An exposed leucine stood out on one helix of the target, a nonpolar landmark in a site otherwise rich in arginine, aspartate and serine. The target was the tRNA (pseudouridine(54)-N(1))-methyltransferase of Thermoprotei, possibly a single domain of it, and the binder was a helical miniprotein of 66 residues. All structures and outcomes here were computed, so they are forecasts of binding and not measurements.

Target sequence: MRYIVLVVDNIGFFIDRTSVLSRCVSAAIFLSHNLRGDVIFRIFVRDGEYLITFKPTSLRNVRADEQSMGGILKKAYKAMARSIVKTKKIHHGVVLARKSFIAALKRPPETLLLYEASNGKDLRNIKLSGKYNNILYVLSSNLKYTSFEVEYFISHDFIPISVSVSPVSIDARIVLFNNEMDRRGI

Starting binder sequence: MKVEEILKKAEKALKEGDDDKALKLFEEFVKQFKDSKDYFLHRIKAIDVVRKYFPKRDLLVKVLKL

Computed backbone of the complex, before any changes:
């Protein structure tokens, strides 16, 4: 399983950067003619501590187009703007909940732990052999992290990585991450 | 030119190792279709074509920046 976690500052990202988020969802879970059944995509919102989870095996009837995904993201925005506290099904396969940062990074045992860092090691040069059945890949919208988040990464042996030395958008980083895992047969 | 035709030509260029021709075809693809209502799906298809031709990682990054 691949767990991809995008960290954003606030709910405004869902309205102001809708096309970026739509491309992130697409990069994480969509292929030309199918869905990535081995990927769970999560968006963690720092302000208010919201978690939006996309499960591709349940995303039937969702077209891989920006307009359809934009509607789902707008619905999530409206629910967060109303400050709901209970778990809500935004769409089939899309769940909104109140969760801490630590809870947003929940993973099974034997998970390889990675985060995208400006000074991270090139992912192509990192040996990913070992007995990991799962991968957790965390990236923030601006590649910056709070001191709490950095302390969490260090204390849990997260590996700082980079998928590209050149500046690319966060949706492109998700494409490059998935492509490297596909090339390695993971 | 239709989306499928331009992507087919781009893939042929990739198979022949002509990265400059392939990149020009992807640039023309973006120029022609970026305002299409279906562009999002077309872009996913274009990315699928270029990513299959590893080790062309630099070309994939260039296409993603378009």
């Amino acid at each position: 399983m691949r767990y991809i976690v995008l960290v954003v500052d606030n709910i405004g990202f869902f309205i102001d950067r809708t096309s970026v988020l739509s491309r992130c969802v697409s990069a994480a879970i969509f292929l030309s003619h199918n869905l990535r059944g081995d990927v769970i995509f999560r968006i963690f919102v720092r302000d208010g501590e919201y978690l939006i989870t996309f499960k591709p095996t349940s995303l039937r009837n969702v077209r891989a187009d920006e307009q359809s995904m934009g509607g789902i993201l707008k619905k999530a925005y409206k629910a967060m703007a109303r400050s709901i506290v209970k778990t809500k099904k935004i769409h089939h396969g899309v769940v909104l909940a109140r969760k801490s940062f630590i809870a947003a990074l929940k993973r099974p045992p034997e998970t390889l732990l990675l985060y995208e860092a400006s000074n991270g090691k090139d992912l192509r040069n990192i040996k990913l052999s070992g007995k990991y059945n799962n991968i957790l890949y965390v990236l923030s919208s601006n590649l910056k992290y709070t001191s709490f988040e950095v302390e969490y990464f260090i204390s849990h042996d997260f590996i700082p990585i980079s998928v590209s030395v050149s500046p690319v958008s966060i949706d492109a980083r998700i494409v490059l991450f998935n492509n490297e895992m596909d090339r390695r047969g993971i | 030119m239709k989306v499928e035709e331009i992507l087919k030509k781009a893939e042929k260029a990739l198979k022949e190792g002509d990265d400059d021709k392939a990149l020009k075809l992807f640039e023309e693809f973006v120029k022609q279709f970026k305002d299409s209502k279906d562009y999002f799906l077309h872009r996913i298809k274009a990315i699928d074509v270029v990513r299959k031709y590893f080790p062309k990682r630099d070309l994939l990054v260039k296409v993603l920046k378009l």

That leucine, the target's Leu176, lay against the binder's fourth helix. The binder's third helix crossed the target from the region of Ser22 and Ala64, past Ser32, to Asp182. Each design was made from the best one so far, called the parent, and compared with it.

The first design carried Phe40Leu, in the binder's third helix, where the phenylalanine had touched the target's Ser22, Arg23, Ser26, Ala64, Asp65 and Glu66. The mutation was predicted to strengthen binding, and this design became the parent. Leucine kept all those partners except Glu66. Meanwhile the binder's Leu41 gained a backbone-to-backbone hydrogen bond with the target's Ala64, and its Arg43 settled against the target's Arg23. The smaller nonpolar side chain probably let the helix seat more snugly.

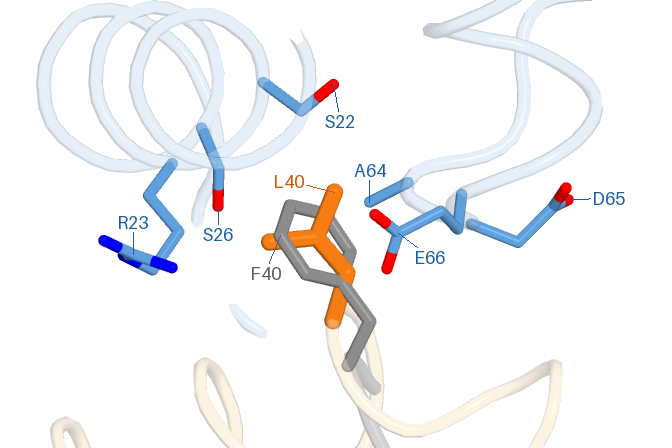
Phe40Leu beside the target's Ser22, Arg23, Ser26 and Ala64 to Glu66, with the old side chain gray, the new one orange and target residues blue. Only one of the repeated predictions is pictured each time, with dashes for its possible hydrogen bonds; the discussion ignores those that don't recur across predictions.

One turn along the helix, Ile44Tyr replaced a side chain that rested on the target's Ser26, Phe30, Leu31 and Ser32. Predicted binding was weaker. The variant could not be placed on the target with confidence, leaving no new contacts to examine. A long, rigid phenol may have been too much for a partly nonpolar recess that accommodated isoleucine.

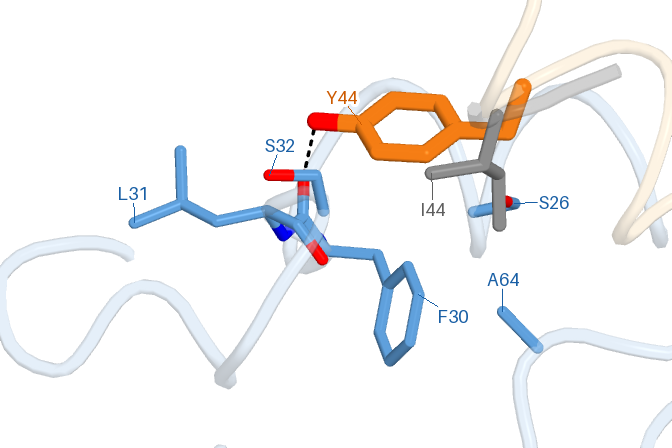
Ile44Tyr near the target's Ser26, Phe30, Leu31, Ser32 and Ala64.

Leu40His and Leu64Phe were then introduced together. The binder's Leu40 had lain among the target's Ser22, Arg23, Ser26, Ala64 and Asp65, while its Leu64, in the fourth helix, had covered the target's Ala172, Val175 and Leu176. The calculation strongly disfavored the pair and gave no reliable arrangement of the complex. Histidine brought polarity to one contact and phenylalanine brought bulk to the other, and either could have been responsible.

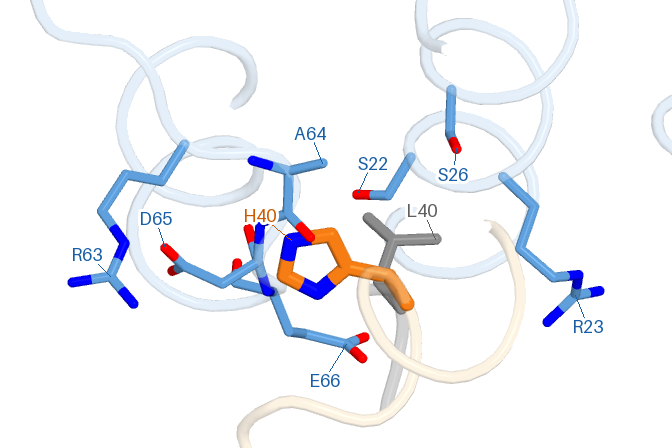
Leu40His, with the variant laid onto the earlier design's pose, among the target's Ser22, Arg23, Ser26 and Arg63 to Glu66.

Leu64Tyr changed only the binder leucine that covered the target's Ala172, Val175 and Leu176. It was expected to reduce affinity sharply, and the binder's position again became uncertain. These target residues formed an aliphatic patch on a helix face. Leucine could plausibly nestle between them, whereas a flat ring tipped with a hydroxyl would have needed more room and a polar partner.

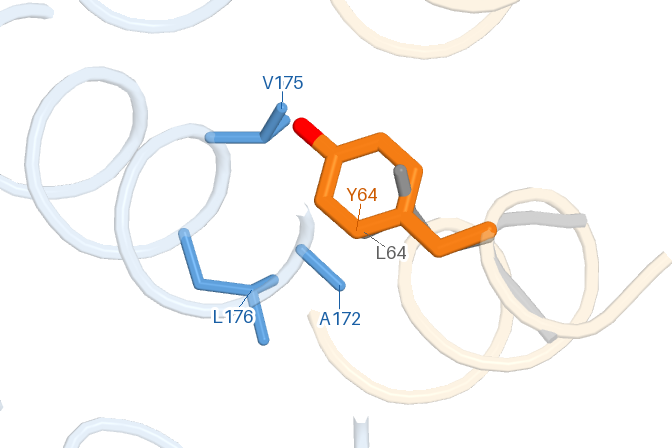
Leu64Tyr, with the variant laid onto the earlier design's pose, facing the target's Ala172, Val175 and Leu176.

Lys65Gln removed the charge from the next binder residue, which in the parent leaned on the target's Val168. Predicted binding was essentially unchanged, and the parent was retained. Glutamine still reached Val168 and added a hydrogen bond to the backbone of the target's Pro167. A neutral hydrogen-bond donor apparently served about as well as a positive one here.

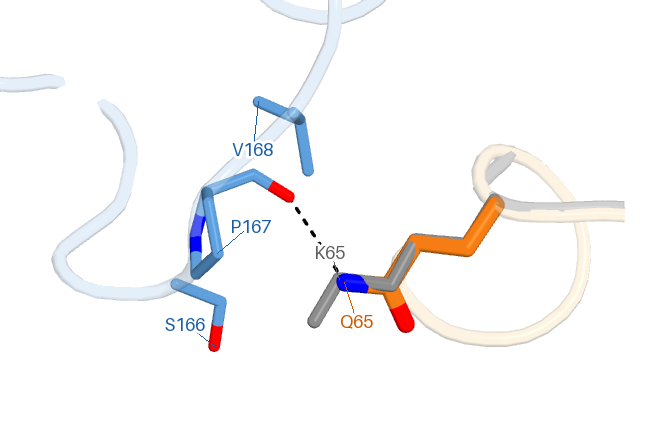
Lys65Gln alongside the target's Ser166, Pro167 and Val168.

The next design combined Val3Ala with Arg51Ser. The binder's Val3, in the first helix, had no lasting contact with the target. Its Arg51, in the third, formed a salt bridge with the target's Asp182 but also lay near the like-charged Arg36. The modelled interface improved, and both mutations were carried forward. Ala3 stayed clear of the target, the backbone of Ser51 formed a hydrogen bond with the target's Asn179, and the binder's Ile44 lost touch with Ser32. Relief of repulsion may have outweighed the lost salt bridge, although neither mutation was tested alone.

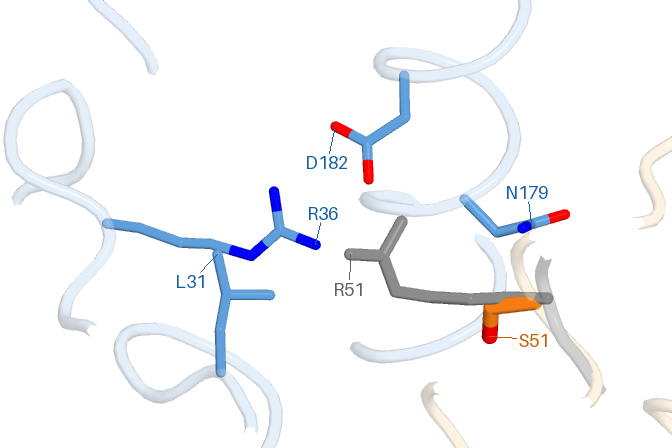
Arg51Ser amid the target's Leu31, Arg36, Asn179 and Asp182.

Leu14Ile altered another residue of the binder's first helix that made no steady contact with the target. The calculation favored it, so it entered the parent. Isoleucine did not reach the target either, but the binder's Ile44 regained the target's Ser32, Asp48 met the target's Leu31, and Lys65 left the target's Val168. A subtle repacking within the binder was conceivable, though the contacts offered no clear explanation.

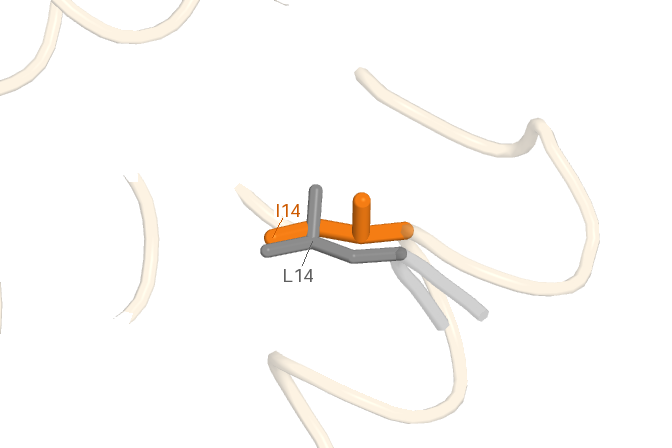
Leu14Ile, with no target residue close enough to be drawn.

Asp38Asn was paired with Leu64Phe. Asp38, in a binder loop, had formed a salt bridge with the target's Arg63, and the binder's Leu64 still covered Ala172, Val175 and Leu176. Predicted binding was much weaker, with no dependable model of the complex. Asparagine could not sustain a salt bridge, but the ring at position 64 was also suspect, given the earlier result with tyrosine.

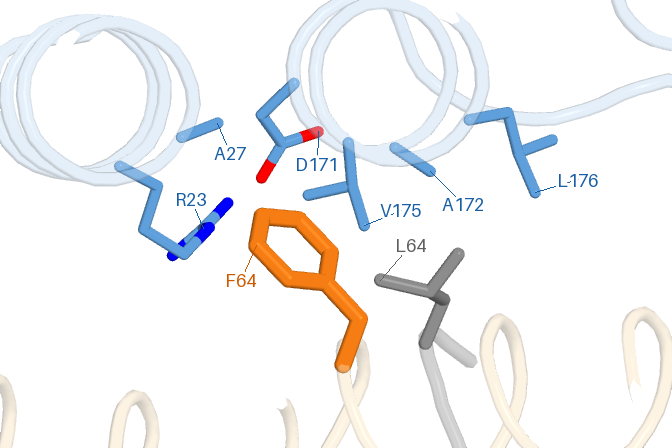
Leu64Phe near the target's Arg23, Ala27, Asp171, Ala172, Val175 and Leu176.

Asp48Asn and Phe54Trp came next. In the third helix, the binder's Asp48 had touched the target's Leu31 and Ser32, hydrogen-bonding to both the side chain and the backbone of the serine. In the following loop, Phe54 had lain against the target's Asp182 and Arg183. The modelled interface deteriorated badly. Asn48 kept only its hydrogen bond to the serine side chain, while Trp54 had the same partners as phenylalanine. The binder's Lys65 regained Val168, but Ile44 lost Leu31 and Ser51 lost its bond to Asn179. An amide accepts hydrogen bonds less strongly than a carboxylate, and the larger indole may have shifted the helix, but the two effects could not be separated.

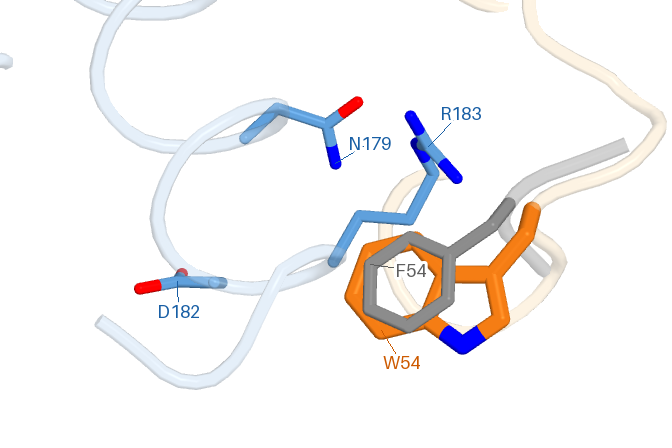
Phe54Trp beside the target's Asn179, Asp182 and Arg183.

Asp38Glu and Leu41Gln were made together, lengthening the binder's salt-bridge partner for Arg63 and replacing the leucine whose backbone bonded to the target's Ala64. The combination was expected to enhance affinity and became the new parent. Glu38 held no steady contact, so the salt bridge had been dispensable in this setting. Gln41 preserved the backbone bond and lay against the target's Asp65, a polar neighbor that may have suited an amide better than a hydrocarbon. Elsewhere the binder's Ile44 exchanged Ser32 for the target's Ala64, Asp48 left Leu31, and Lys65 engaged both Ser166 and Val168. Neither mutation could be credited alone.

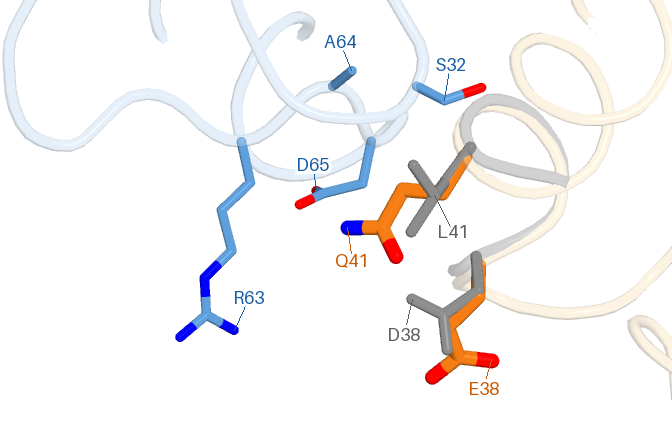
Leu41Gln and Asp38Glu with the target's Ser32, Arg63, Ala64 and Asp65.

Lys65Glu reversed the charge of the binder residue that now donated a hydrogen bond to the target's Ser166 and leaned on Val168. The mutation was predicted to weaken binding greatly. Glutamate only grazed Pro167 and Val168, and new contacts of the binder's Ile44 with Ser32 and Phe54 with Asn179 did not compensate. Since glutamine had been tolerated in an earlier parent, the likely difficulty was a negative group unable to donate a hydrogen bond, more than the absence of positive charge.

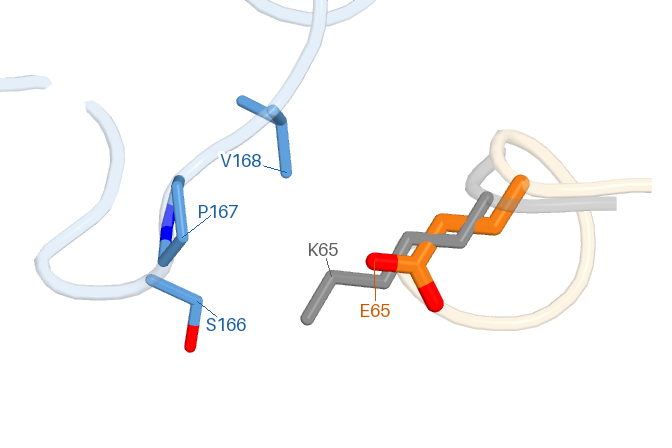
Lys65Glu next to the target's Ser166, Pro167 and Val168.

Arg57Tyr changed a residue of the binder's fourth helix that lay against the target's Arg124, despite their like charges, and hydrogen-bonded to the backbone of Val163. The calculation disfavored it. Tyrosine kept both interactions, removed the charge opposition and even reached Leu176, so the contacts did not account for the result. Arginine's flexibility may have mattered, and closely spaced arginines do not always make a poor pair.

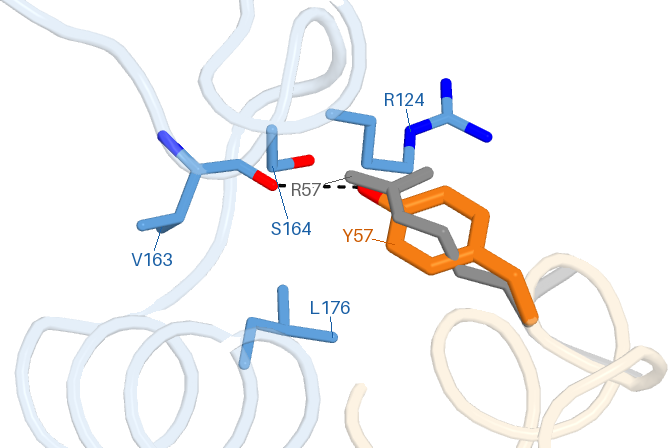
Arg57Tyr among the target's Arg124, Val163, Ser164 and Leu176.

Arg43Ser and Arg57Val shortened two binder arginines at once. Arg43 had lain against the target's Arg23 and formed a salt bridge with Asp171, while Arg57 had met Arg124 and Val163. Expected affinity fell steeply, and no trustworthy pose emerged. Serine could not form the salt bridge, nor could a valine side chain bond to the target's backbone. Those losses presumably outweighed any relief of repulsion, in unknown proportions.

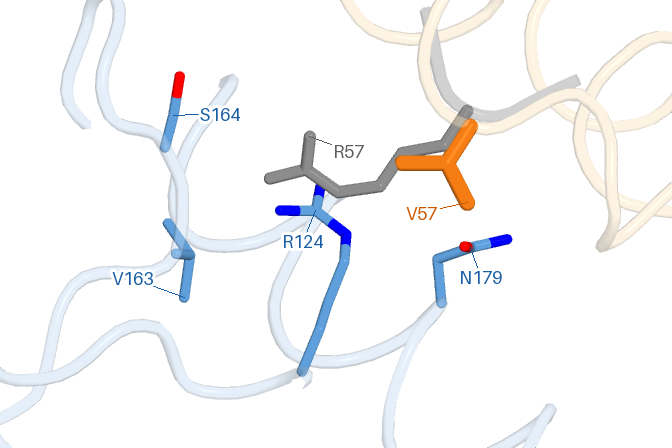
Arg57Val near the target's Arg124, Val163, Ser164 and Asn179.

Gln41Thr and Val61Ile followed. The binder's Gln41 had bonded through its backbone to the target's Ala64 and touched Asp65, and its Val61 had rested on Leu176. The modelled interface deteriorated. Thr41 added another hydrogen bond to the Ala64 backbone but lost Asp65, while Ile61 stayed on Leu176. The binder's Ile44 regained Ser32, yet Ile47 left Val175 and Lys65 lost both Ser166 and Val168. Either mutation might have nudged the helices out of position, at a cost the extra hydrogen bond did not repay.

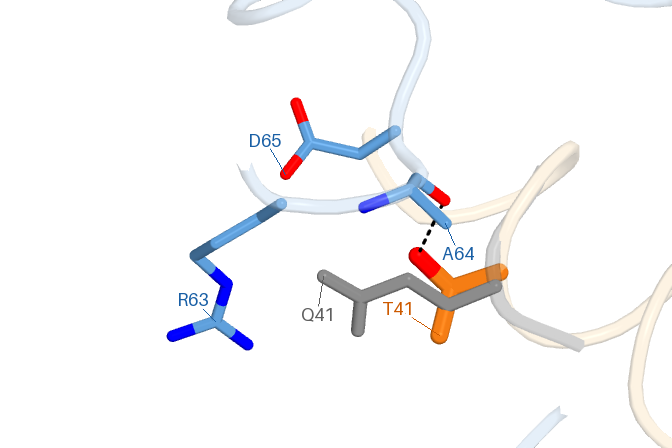
Gln41Thr beside the target's Arg63, Ala64 and Asp65.

Another design joined Lys45Met to Lys65Glu. The binder's Lys45, in the third helix, had only brushed the target's Ser32, whereas Lys65 had engaged Ser166 and Val168. Predicted binding was weaker than the parent's, though the drop was smaller than with Lys65Glu alone. Met45 remained marginal and Glu65 had no steady partner. The binder's Phe54 gained Asn179, but Gln41 lost Asp65 and Ile47 lost Val175. Glutamate again seemed ill suited to the target's loop, and the contacts did not show how methionine might have softened its effect.

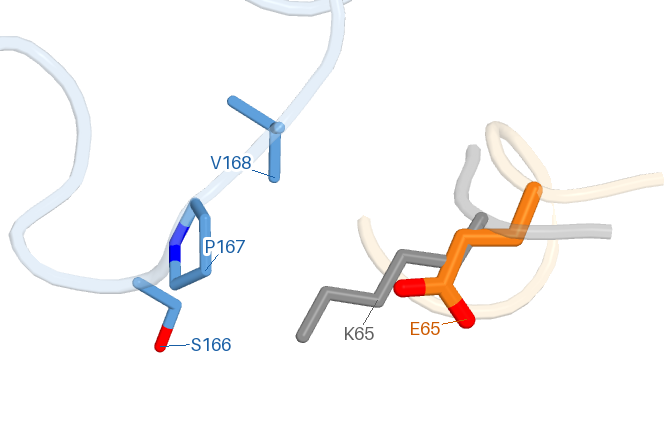
Lys65Glu by the target's Ser166, Pro167 and Val168.

Arg57Tyr was also combined with Leu64Phe, replacing the binder's partner for Arg124 and Val163 together with its partner for Ala172, Val175 and Leu176. The pair was strongly disfavored by the calculation, and the binding geometry was left unresolved. Arg57Tyr alone had cost less in the same parent and had kept a defined pose, which pointed to the phenylalanine as the added burden.

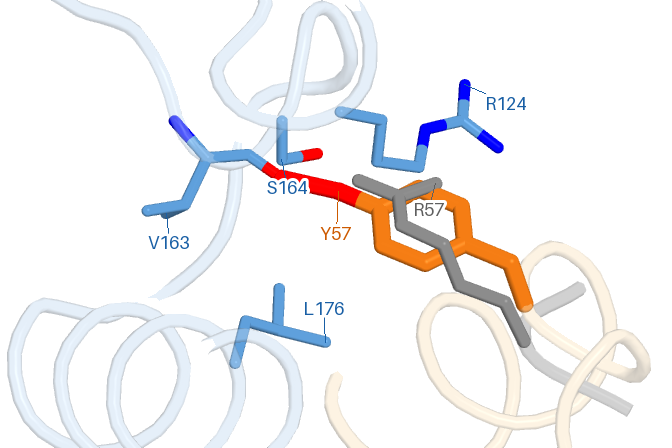
Arg57Tyr with the target's Arg124, Val163, Ser164 and Leu176.

The best design overall was therefore the one produced by Asp38Glu and Leu41Gln, which also carried Val3Ala, Leu14Ile, Phe40Leu and Arg51Ser. Its interface was modelled with confidence, and its predicted binding was far stronger than that of the starting binder.

Final binder sequence: MKAEEILKKAEKAIKEGDDDKALKLFEEFVKQFKDSKEYLQHRIKAIDVVSKYFPKRDLLVKVLKL

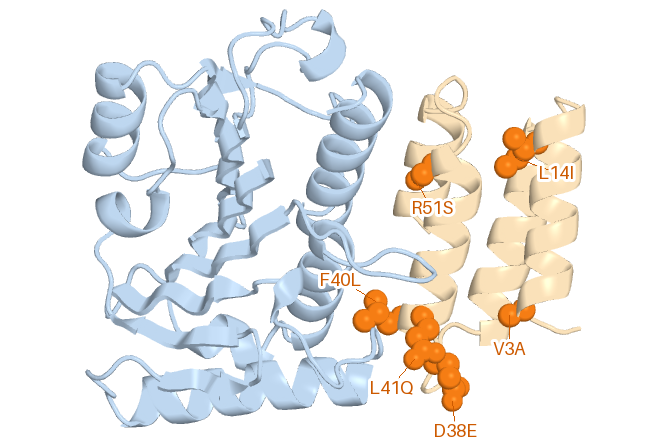
The whole final complex, with the target pale blue, the binder pale orange and the side chains that differ from the start shown as orange spheres.

For this target, the predictions favored compact aliphatic side chains at the heart of the interface. The binder's Ile47, Leu60, Val61 and Leu64 covered the target helix bearing Ala172, Val175 and Leu176, while Leu40 and Ile44 fitted between the target's Ser26, Leu31 and Ala64. Leucine was preferred to phenylalanine at binder position 40, tyrosine was disfavored at 44, and every design with an aromatic ring at 64 fared far worse than its parent.

Around this core, the predictions favored keeping the binder's Arg57 for the target's Val163 backbone and Arg124, and a hydrogen-bond donor such as lysine or glutamine at position 65, where glutamate was best avoided. On the weaker evidence of paired mutations, they also favored Arg43 opposite the target's Asp171, Asp48 at Ser32, Phe54 against Arg183, glutamine at 41 beside Asp65, and a small neutral residue at 51 near Asn179.